# Tuning a nanobody against an arthropod peptide-methionine (R)-S-oxide reductase

The starting design is a nanobody that sits on a loop-rich face of an arthropod peptide-methionine (R)-S-oxide reductase, mainly through its third binding loop, CDR3.

Target sequence: MATSFVVDRENLKQRLTNLQYNVTQNGYTEEPFTGEYNNCNDGGIYSCIVCEQQLFTSETKYESGCGWPAFFDSLDMNKLCFKPDYKKAPRIRTEITCAKCDAHLGHLFENGPKPTGKRYCINSASLKFERFPQQHS

Starting nanobody: QVKLQESGGGLVQPGESLTLSCAVSVRISEYYSTGWYRQAPGKQREMVASINRDGSINYLDSVKGRFTVSRDNTKNTVKLQMNSLKPEDTAIYYCNAVEWDEDDAEVYWGQGTQVTVSS

Folding the sequences together gives this model.
């Protein structure tokens, strides 16, 4: 844990857009329906924009209508941290951060589809997408 | 709770137009966004057009220039004008409303209306 990814904030400010930096480092939420991957239906892998840890696959992405990318499952729950979020007290939400670099990703809700019943509601600004290779026949 | 009812679907020939209408049971205000989604057989539901809280509009790339979404807050209706229809536009079309509370959302869906464009 202590020997994991070390965040260099000056490097991040140079590498990331202002939105990506504020979402991942300051817990901002991007405006709904504006995110690069909100309407992405391509097959591929979504990774943390900060540390490139793979977090979600397109196969668990679904159209929730909420205006942010939504996944009903993660690739590996050990790659995510779940923290209580008191910002909307007395309502307590579950924040999702990247387990490797602690970048803010979004929130977990319990109103998702089967099989998990969960909605991982994730900012596009926290993600980097890599398409699966296309096969030609 | 918010209820939505779509109308205006039907069977048309390629190149023809349809106007879908969605009646929303509450006043559409700055706390709501609205939109149209579609689901073709064997495919996942996809966003077609949306109107955000601030009035900004987004379209699926394949419908840009052909479809126009609008809302009338005094009549609590959302409309989708679909021009130059193609067989690949065949789907069940759903309207939705999203009630915003800062960075949180509740989503309400209609029952859907079928649009079929003959091949």
């Amino acid at each position: 844990m202590a020997t994991s990814f070390v965040v260099d904030r000056e490097n991040l400010k140079q590498r990331l857009t202002n939105l990506q930096y504020n979402v991942t480092q300051n817990g901002y939420t991007e405006e709904p329906f504006t995110g690069e991957y909100n309407n992405c239906n391509d097959g591929g892998i979504y990774s943390c924009i900060v540390c490139e840890q793979q977090l979600f696959t397109s196969e668990t992405k679904y159209e929730s209508g909420c205006g942010w990318p939504a996944f009903f499952d993660s690739l590996d729950m050990n790659k995510l941290c779940f923290k209580p979020d008191y910002k909307k007290a007395p309502r307590i939400r579950t924040e999702i951060t990247c387990a490797k670099c602690d970048a803010h990703l979004g929130h977990l809700f319990e109103n998702g589809p089967k099989p998990t019943g969960k909605r991982y509601c994730i900012n596009s600004a926290s993600l980097k997408f890599e398409r699966f290779p296309q096969q030609h026949s | 709770q918010v209820k939505l009812q779509e109308s205006g679907g039907g069977l048309v020939q390629p190149g023809e137009s349809l106007t879908l209408s969605c009646a929303v049971s509450v006043r559409i205000s700055e706390y709501y966004s609205t939109g149209w989604y579609r689901q073709a057989p064997g495919k996942q539901r996809e966003m077609v057009a949306s109107i955000n809280r601030d009035g900004s509009i987004n379209y699926l790339d394949s419908v840009k220039g052909r479809f126009t979404v609008s809302r009338d807050n005094t009549k609590n209706t959302v409309k989708l004008q679909m021009n130059s229809l193609k067989p690949e536009d065949t789907a069940i079309y759903y309207c939705n409303a999203v009630e915003w509370d800062e960075d949180d959302a509740e989503v309400y869906w209609g029952q859907g209306t079928q649009v079929t464009v003959s091949s």

Numbering is sequential along each chain, with no antibody scheme. In CDR3, Trp100 lies against target Pro32, Phe33 and Trp68, while Asp103 and Asp104 face a basic patch of target Lys87, Lys88, Arg91 and Arg93. Binder Tyr37, Val107 and Trp109 gather around target Gly65.

None of these binders was made or tested, so all structures and outcomes are computed. Each trial modifies the baseline, the best design so far.

## Trial 1

What happens with N52F/W100K, which puts a ring in CDR2 and a positive charge in CDR3?

Prediction: The pair is predicted to stabilize the complex and enters the baseline. Asn52 hydrogen-bonds to the backbone of target Pro32, whereas Phe52 rests on target Phe33. Lys100 keeps only Pro32 of the tryptophan's three partners, and binder Tyr32 now reaches target Pro32 and Phe33. New aromatic packing may help, but this trial cannot separate the two substitutions.

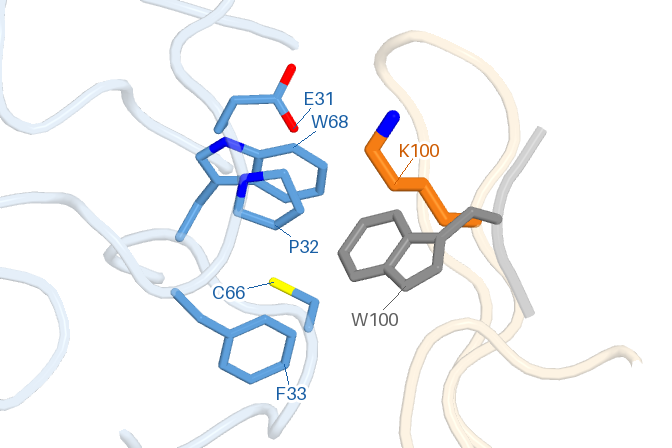
W100K near target Glu31, Pro32, Phe33 and Trp68, with the old side chain gray, the new one orange and target residues blue. In every panel, a dashed line is a polar contact in that particular model; the description keeps to bonds found in a majority of the models.

## Trial 2

How does E102D, which shortens a CDR3 acid, fare?

Prediction: It is expected to destabilize the complex greatly and is dropped. Glu102 only grazes target Lys88, and the variant cannot be placed reliably. Aspartate may fall short of the lysine, though so faint a contact hardly explains the loss.

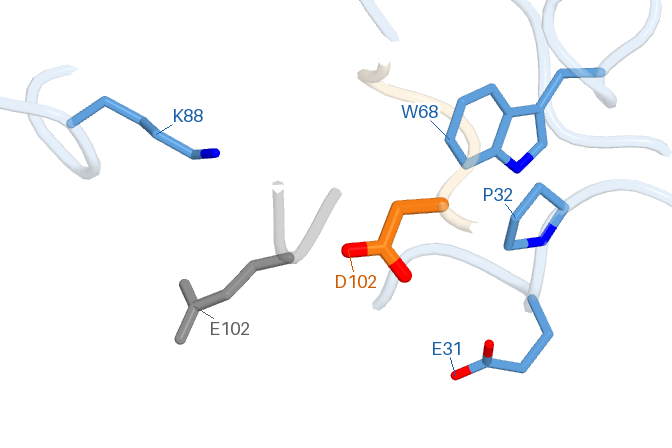
E102D overlaid on the baseline pose, near target Trp68 and Lys88.

## Trial 3

What does a larger hydrophobic residue in CDR3, A105L, do?

Prediction: Strong destabilization is predicted, so alanine stays. Its methyl group nestles against target Cys66 and Trp68. With leucine no dependable binding mode emerges, suggesting that the space is too tight.

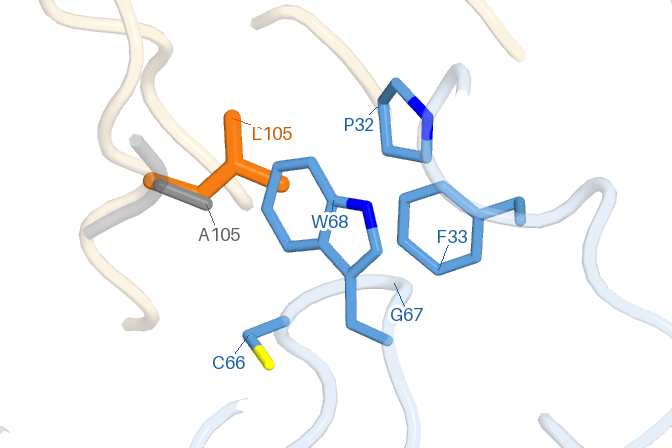
A105L beside target Cys66, Gly67 and Trp68.

## Trial 4

What if V107N makes the end of CDR3 more polar?

Prediction: The modelled complex is far less stable, and valine remains. Val107 covers target Gly65 and Cys66, while the variant's placement is uncertain. An amide may lose water here without gaining hydrogen bonds in return.

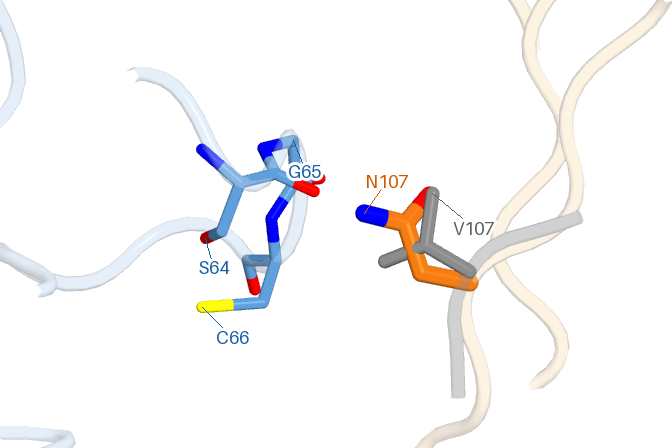
V107N overlaid on the baseline pose, near target Ser64, Gly65 and Cys66.

## Trial 5

What if I57T makes CDR2 more polar?

Prediction: This is predicted to stabilize the complex and is kept. Neither residue touches the target consistently. Binder Asp104 gains a salt bridge to target Arg119, so the benefit may be indirect.

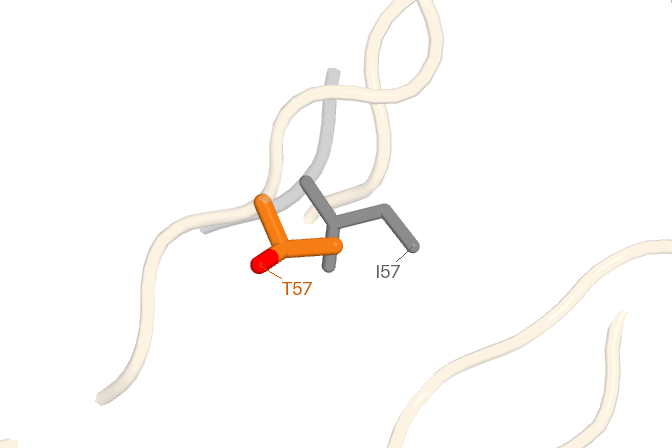
I57T, with no target residue close enough to draw.

## Trial 6

How does adding a methyl group in CDR1, with S33T, play out?

Prediction: It sharply destabilizes the modelled complex and is rejected. Ser33 brushes target Phe33, and threonine makes fuller contact, but binder Tyr32 loses its hold on target Pro32 and Phe33. That loss probably outweighs the gain.

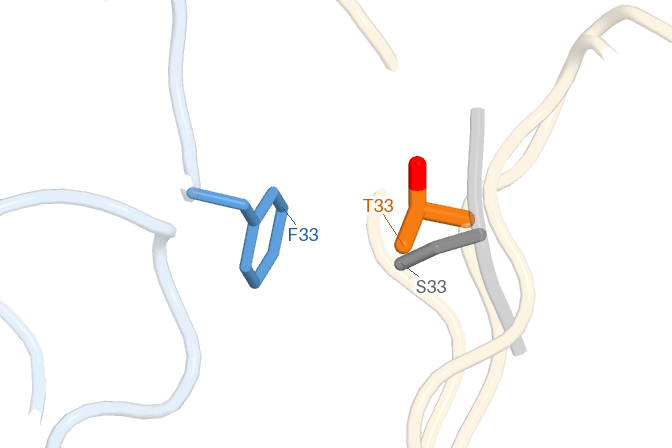
S33T beside target Phe33.

## Trial 7

What comes of lengthening a CDR3 acid with D104E?

Prediction: A more stable complex is expected, and Glu104 joins the baseline. Asp104 forms salt bridges with target Arg91 and Arg119. Glutamate pairs with Arg91 and Arg93, retains contact with target Phe109, and adds packing against target Lys88 and Arg93. The extra reach seems to suit this patch, even though binder Asp101 loses a salt bridge to Lys88.

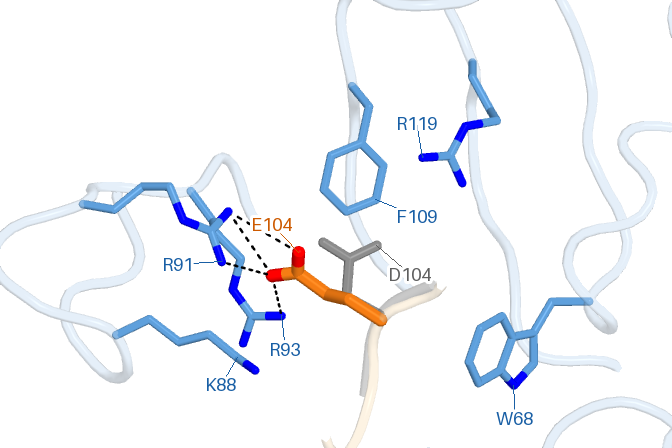
D104E among target Lys88, Arg91, Arg93, Phe109 and Arg119.

## Trial 8

What follows when D101H removes a negative charge from CDR3?

Prediction: Histidine is predicted to stabilize the complex and carries forward. A backbone hydrogen bond with target Lys88 gives way to a marginal touch, so the contacts do not explain the gain.

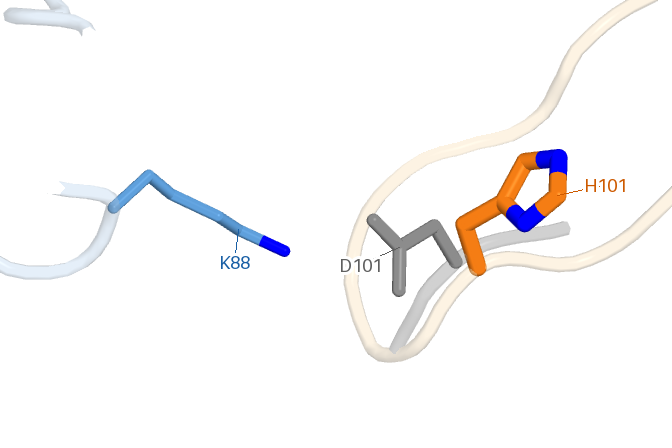
D101H beside target Lys88.

## Trial 9

How do the CDR3 substitutions E102S/A105L behave together?

Prediction: They greatly destabilize the computed complex, and neither is kept. In the baseline, Glu102 now forms a salt bridge with target Lys88, and Ala105 meets target Cys66 and Trp68. The variant has no trustworthy pose. Leucine alone is damaging in trial 3, so serine's share is unknown.

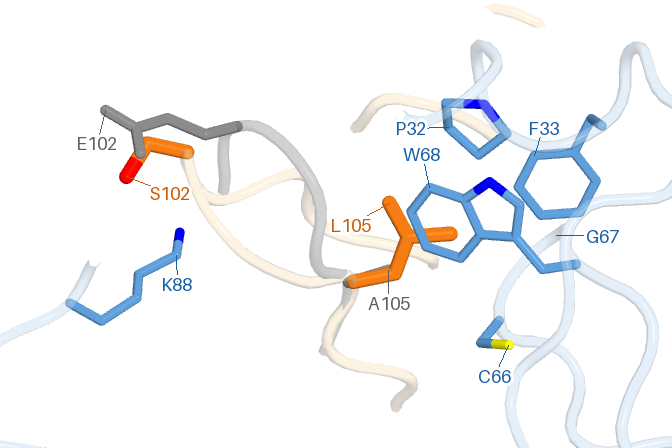
E102S/A105L overlaid on the baseline pose, near target Cys66, Trp68 and Lys88.

## Trial 10

What does S33V, a branched nonpolar residue in CDR1, bring?

Prediction: Predicted stability is essentially unchanged, so serine stays. Valine turns a glancing contact with target Phe33 into packing, which apparently is not enough by itself.

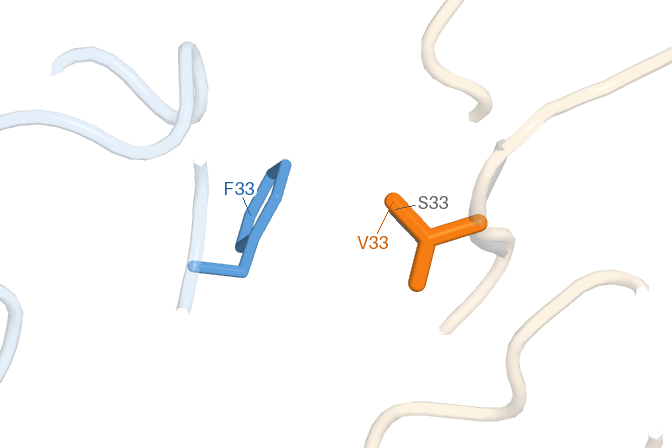
S33V beside target Phe33.

## Trial 11

What happens when N96Q lengthens an amide at the base of CDR3?

Prediction: A large loss of stability is computed, and asparagine is retained. Asn96 scarcely reaches target Gly65, and the variant cannot be positioned with confidence. The contacts leave the cause unclear.

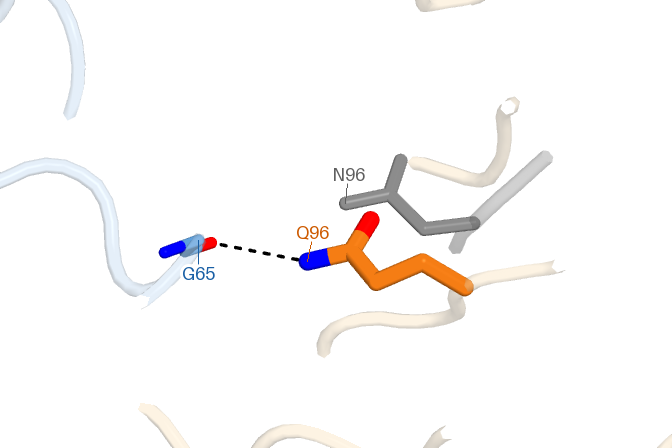
N96Q near target Gly65.

## Trial 12

How does D103T, trading a CDR3 acid for a neutral side chain, fare?

Prediction: It is predicted to destabilize the complex severely and is discarded. Asp103 leans on target Thr29 and forms salt bridges with target Lys88 and Arg93. Threonine cannot supply that charge, which may be why no reliable pose appears.

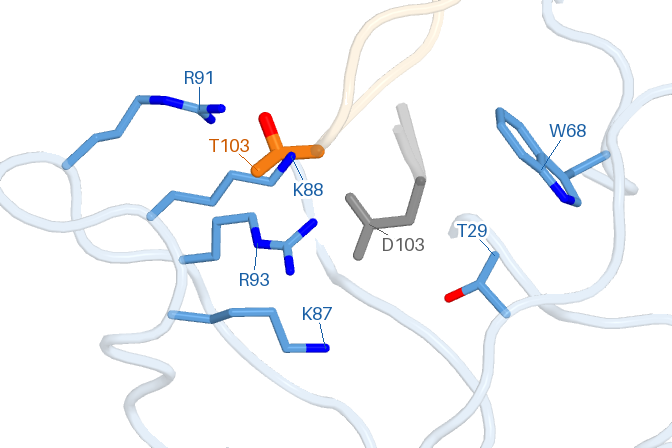
D103T overlaid on the baseline pose, near target Thr29, Lys88 and Arg93.

## Trial 13

What if K100W restores the original CDR3 tryptophan?

Prediction: The reversal strongly destabilizes the modelled complex, so lysine remains. By now Lys100 has a salt bridge to target Glu31 as well as contact with target Pro32. Tryptophan leaves the binding mode uncertain, suggesting that this baseline benefits from the charge pair or no longer accommodates the ring.

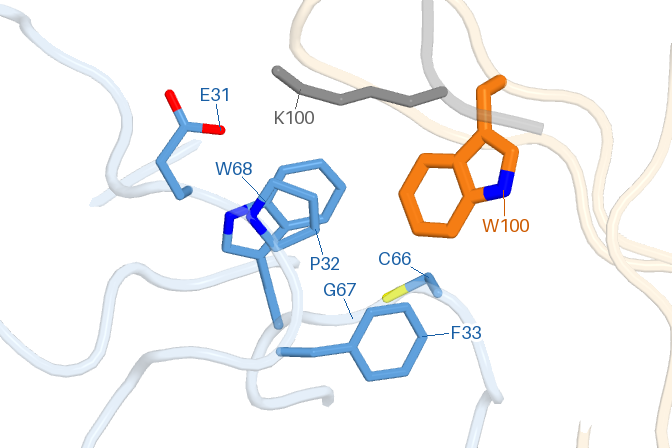
K100W near target Glu31, Pro32, Phe33 and Trp68.

## Trial 14

What is the effect of E104V, a hydrophobic substitution in CDR3?

Prediction: The complex is expected to be far less stable, and glutamate stays. Glu104 pairs with target Arg91 and Arg93 and touches target Phe109. The variant lacks a credible pose, probably because valine offers neither the charge nor the reach.

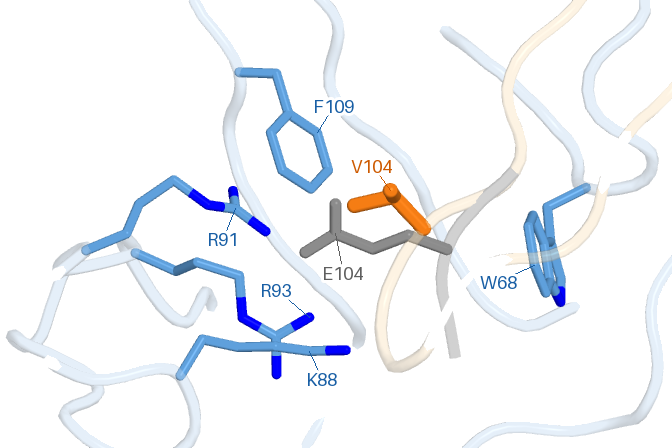
E104V overlaid on the baseline pose, near target Arg91, Arg93 and Phe109.

## Trial 15

How does Y32N, exchanging a CDR1 ring for an amide, turn out?

Prediction: Severe destabilization is predicted, leaving the baseline as it is. Tyr32 lies across target Pro32 and Phe33, and the variant's position is unresolved. Asparagine is probably too small and polar to cover those rings.

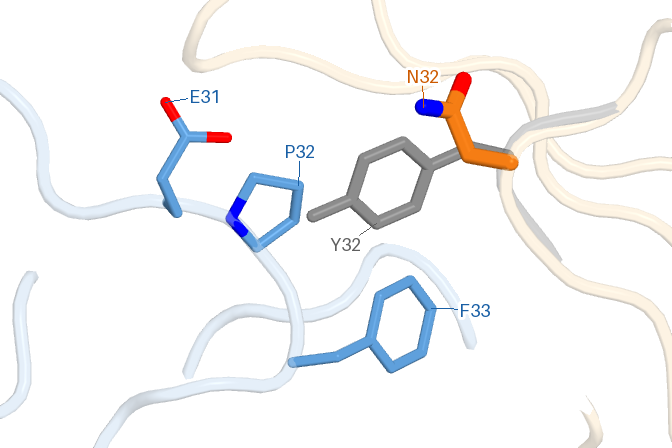
Y32N overlaid on the baseline pose, near target Glu31, Pro32 and Phe33.

## Trial 16

What does reversing a CDR3 charge with E102R do?

Prediction: It greatly destabilizes the computed complex and is set aside. Glu102 pairs with target Lys88, which arginine would be likely to repel, although there is no dependable pose to confirm this.

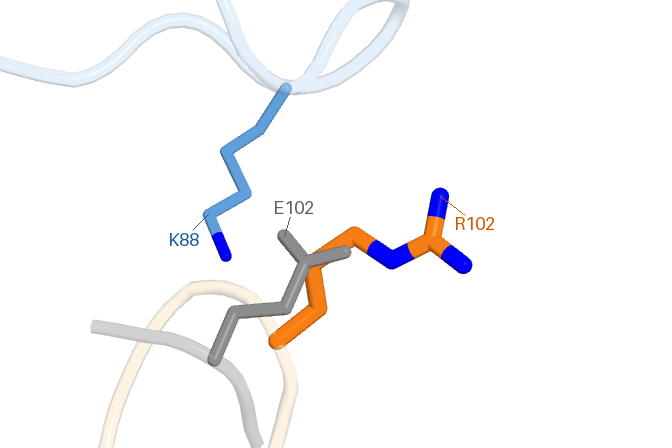
E102R overlaid on the baseline pose, near target Lys88.

## Trial 17

What happens when S33A removes a hydroxyl group from CDR1?

Prediction: Alanine is predicted to stabilize the complex and is adopted. It settles against target Phe33, which serine only skims. Threonine and valine reach that ring too, without benefit, so the advantage may lie in nonpolar contact with little bulk.

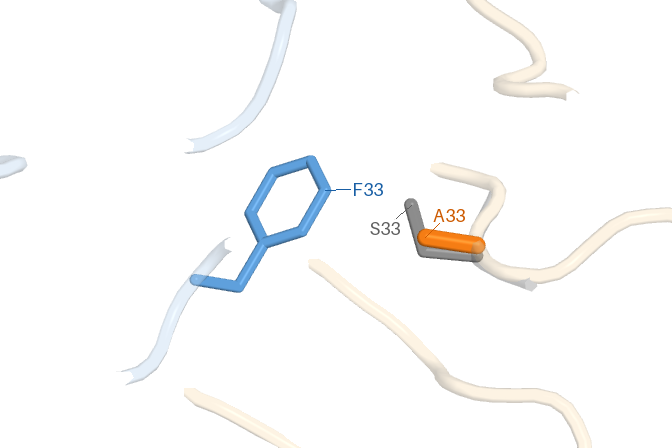
S33A beside target Phe33.

## Trial 18

How does N58T/D103P, spanning CDR2 and CDR3, fare?

Prediction: The pair is expected to destabilize the complex heavily and is not kept. Position 58 loses its faint touch on target Asn39. Pro103 trades aspartate's salt bridges and target Thr29 contact for packing against target Trp68 and Phe109 and a backbone hydrogen bond to target Arg119.

Binder His101 gains target Pro32 and binder Glu104 pairs with target Lys88, but binder Lys100 loses target Glu31 and Pro32, and binder Ala105 loses target Cys66. CDR3 appears to rearrange, though neither substitution can be blamed alone.

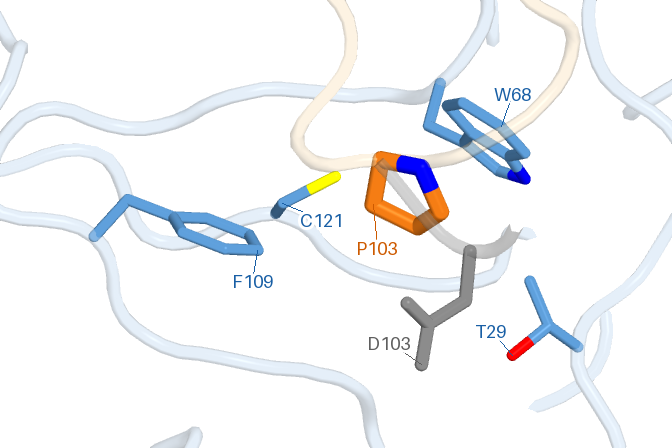
D103P with the old binder overlaid on the new pose, near target Thr29, Trp68, Phe109 and Cys121.

## What the target wants

The best design comes from trial 17 and carries S33A/N52F/I57T/W100K/D101H/D104E. Its interface is modelled with confidence, and the complex is predicted to be far more stable than at the start.

Final nanobody: QVKLQESGGGLVQPGESLTLSCAVSVRISEYYATGWYRQAPGKQREMVASIFRDGSTNYLDSVKGRFTVSRDNTKNTVKLQMNSLKPEDTAIYYCNAVEKHEDEAEVYWGQGTQVTVSS

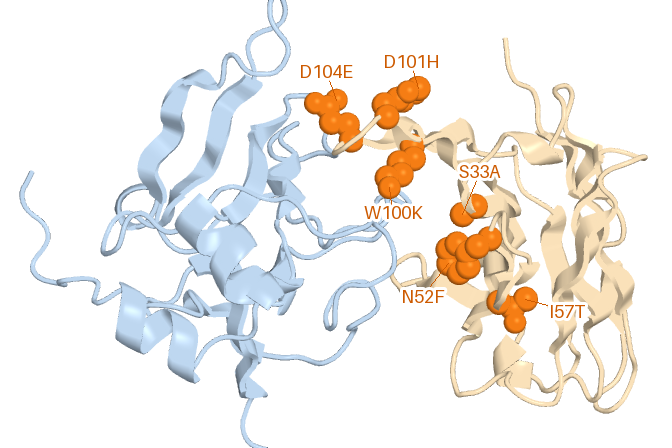
The final complex, with the target pale blue, the binder pale orange and the changed side chains as orange spheres.

Against target Lys88, Arg91 and Arg93, the predictions favor an acidic binder run of Glu102, Asp103 and Glu104, with glutamate preferred over aspartate at 102 and 104. Around target Pro32 and Phe33, they favor aromatic Tyr32 and small Ala33 on the binder, with Lys100 pairing with target Glu31. Binder Phe52 also contacts this patch, though it is never tried alone. Along target Gly65, Cys66 and Trp68, they favor compact, nonpolar binder Ala105 and Val107, flanked by framework Tyr37 and Trp109.

The predictions argue against removing the binder's charges at 102 to 104, placing larger residues at 96 or 105, restoring tryptophan at 100, or putting asparagine at 32 or 107 or threonine at 33.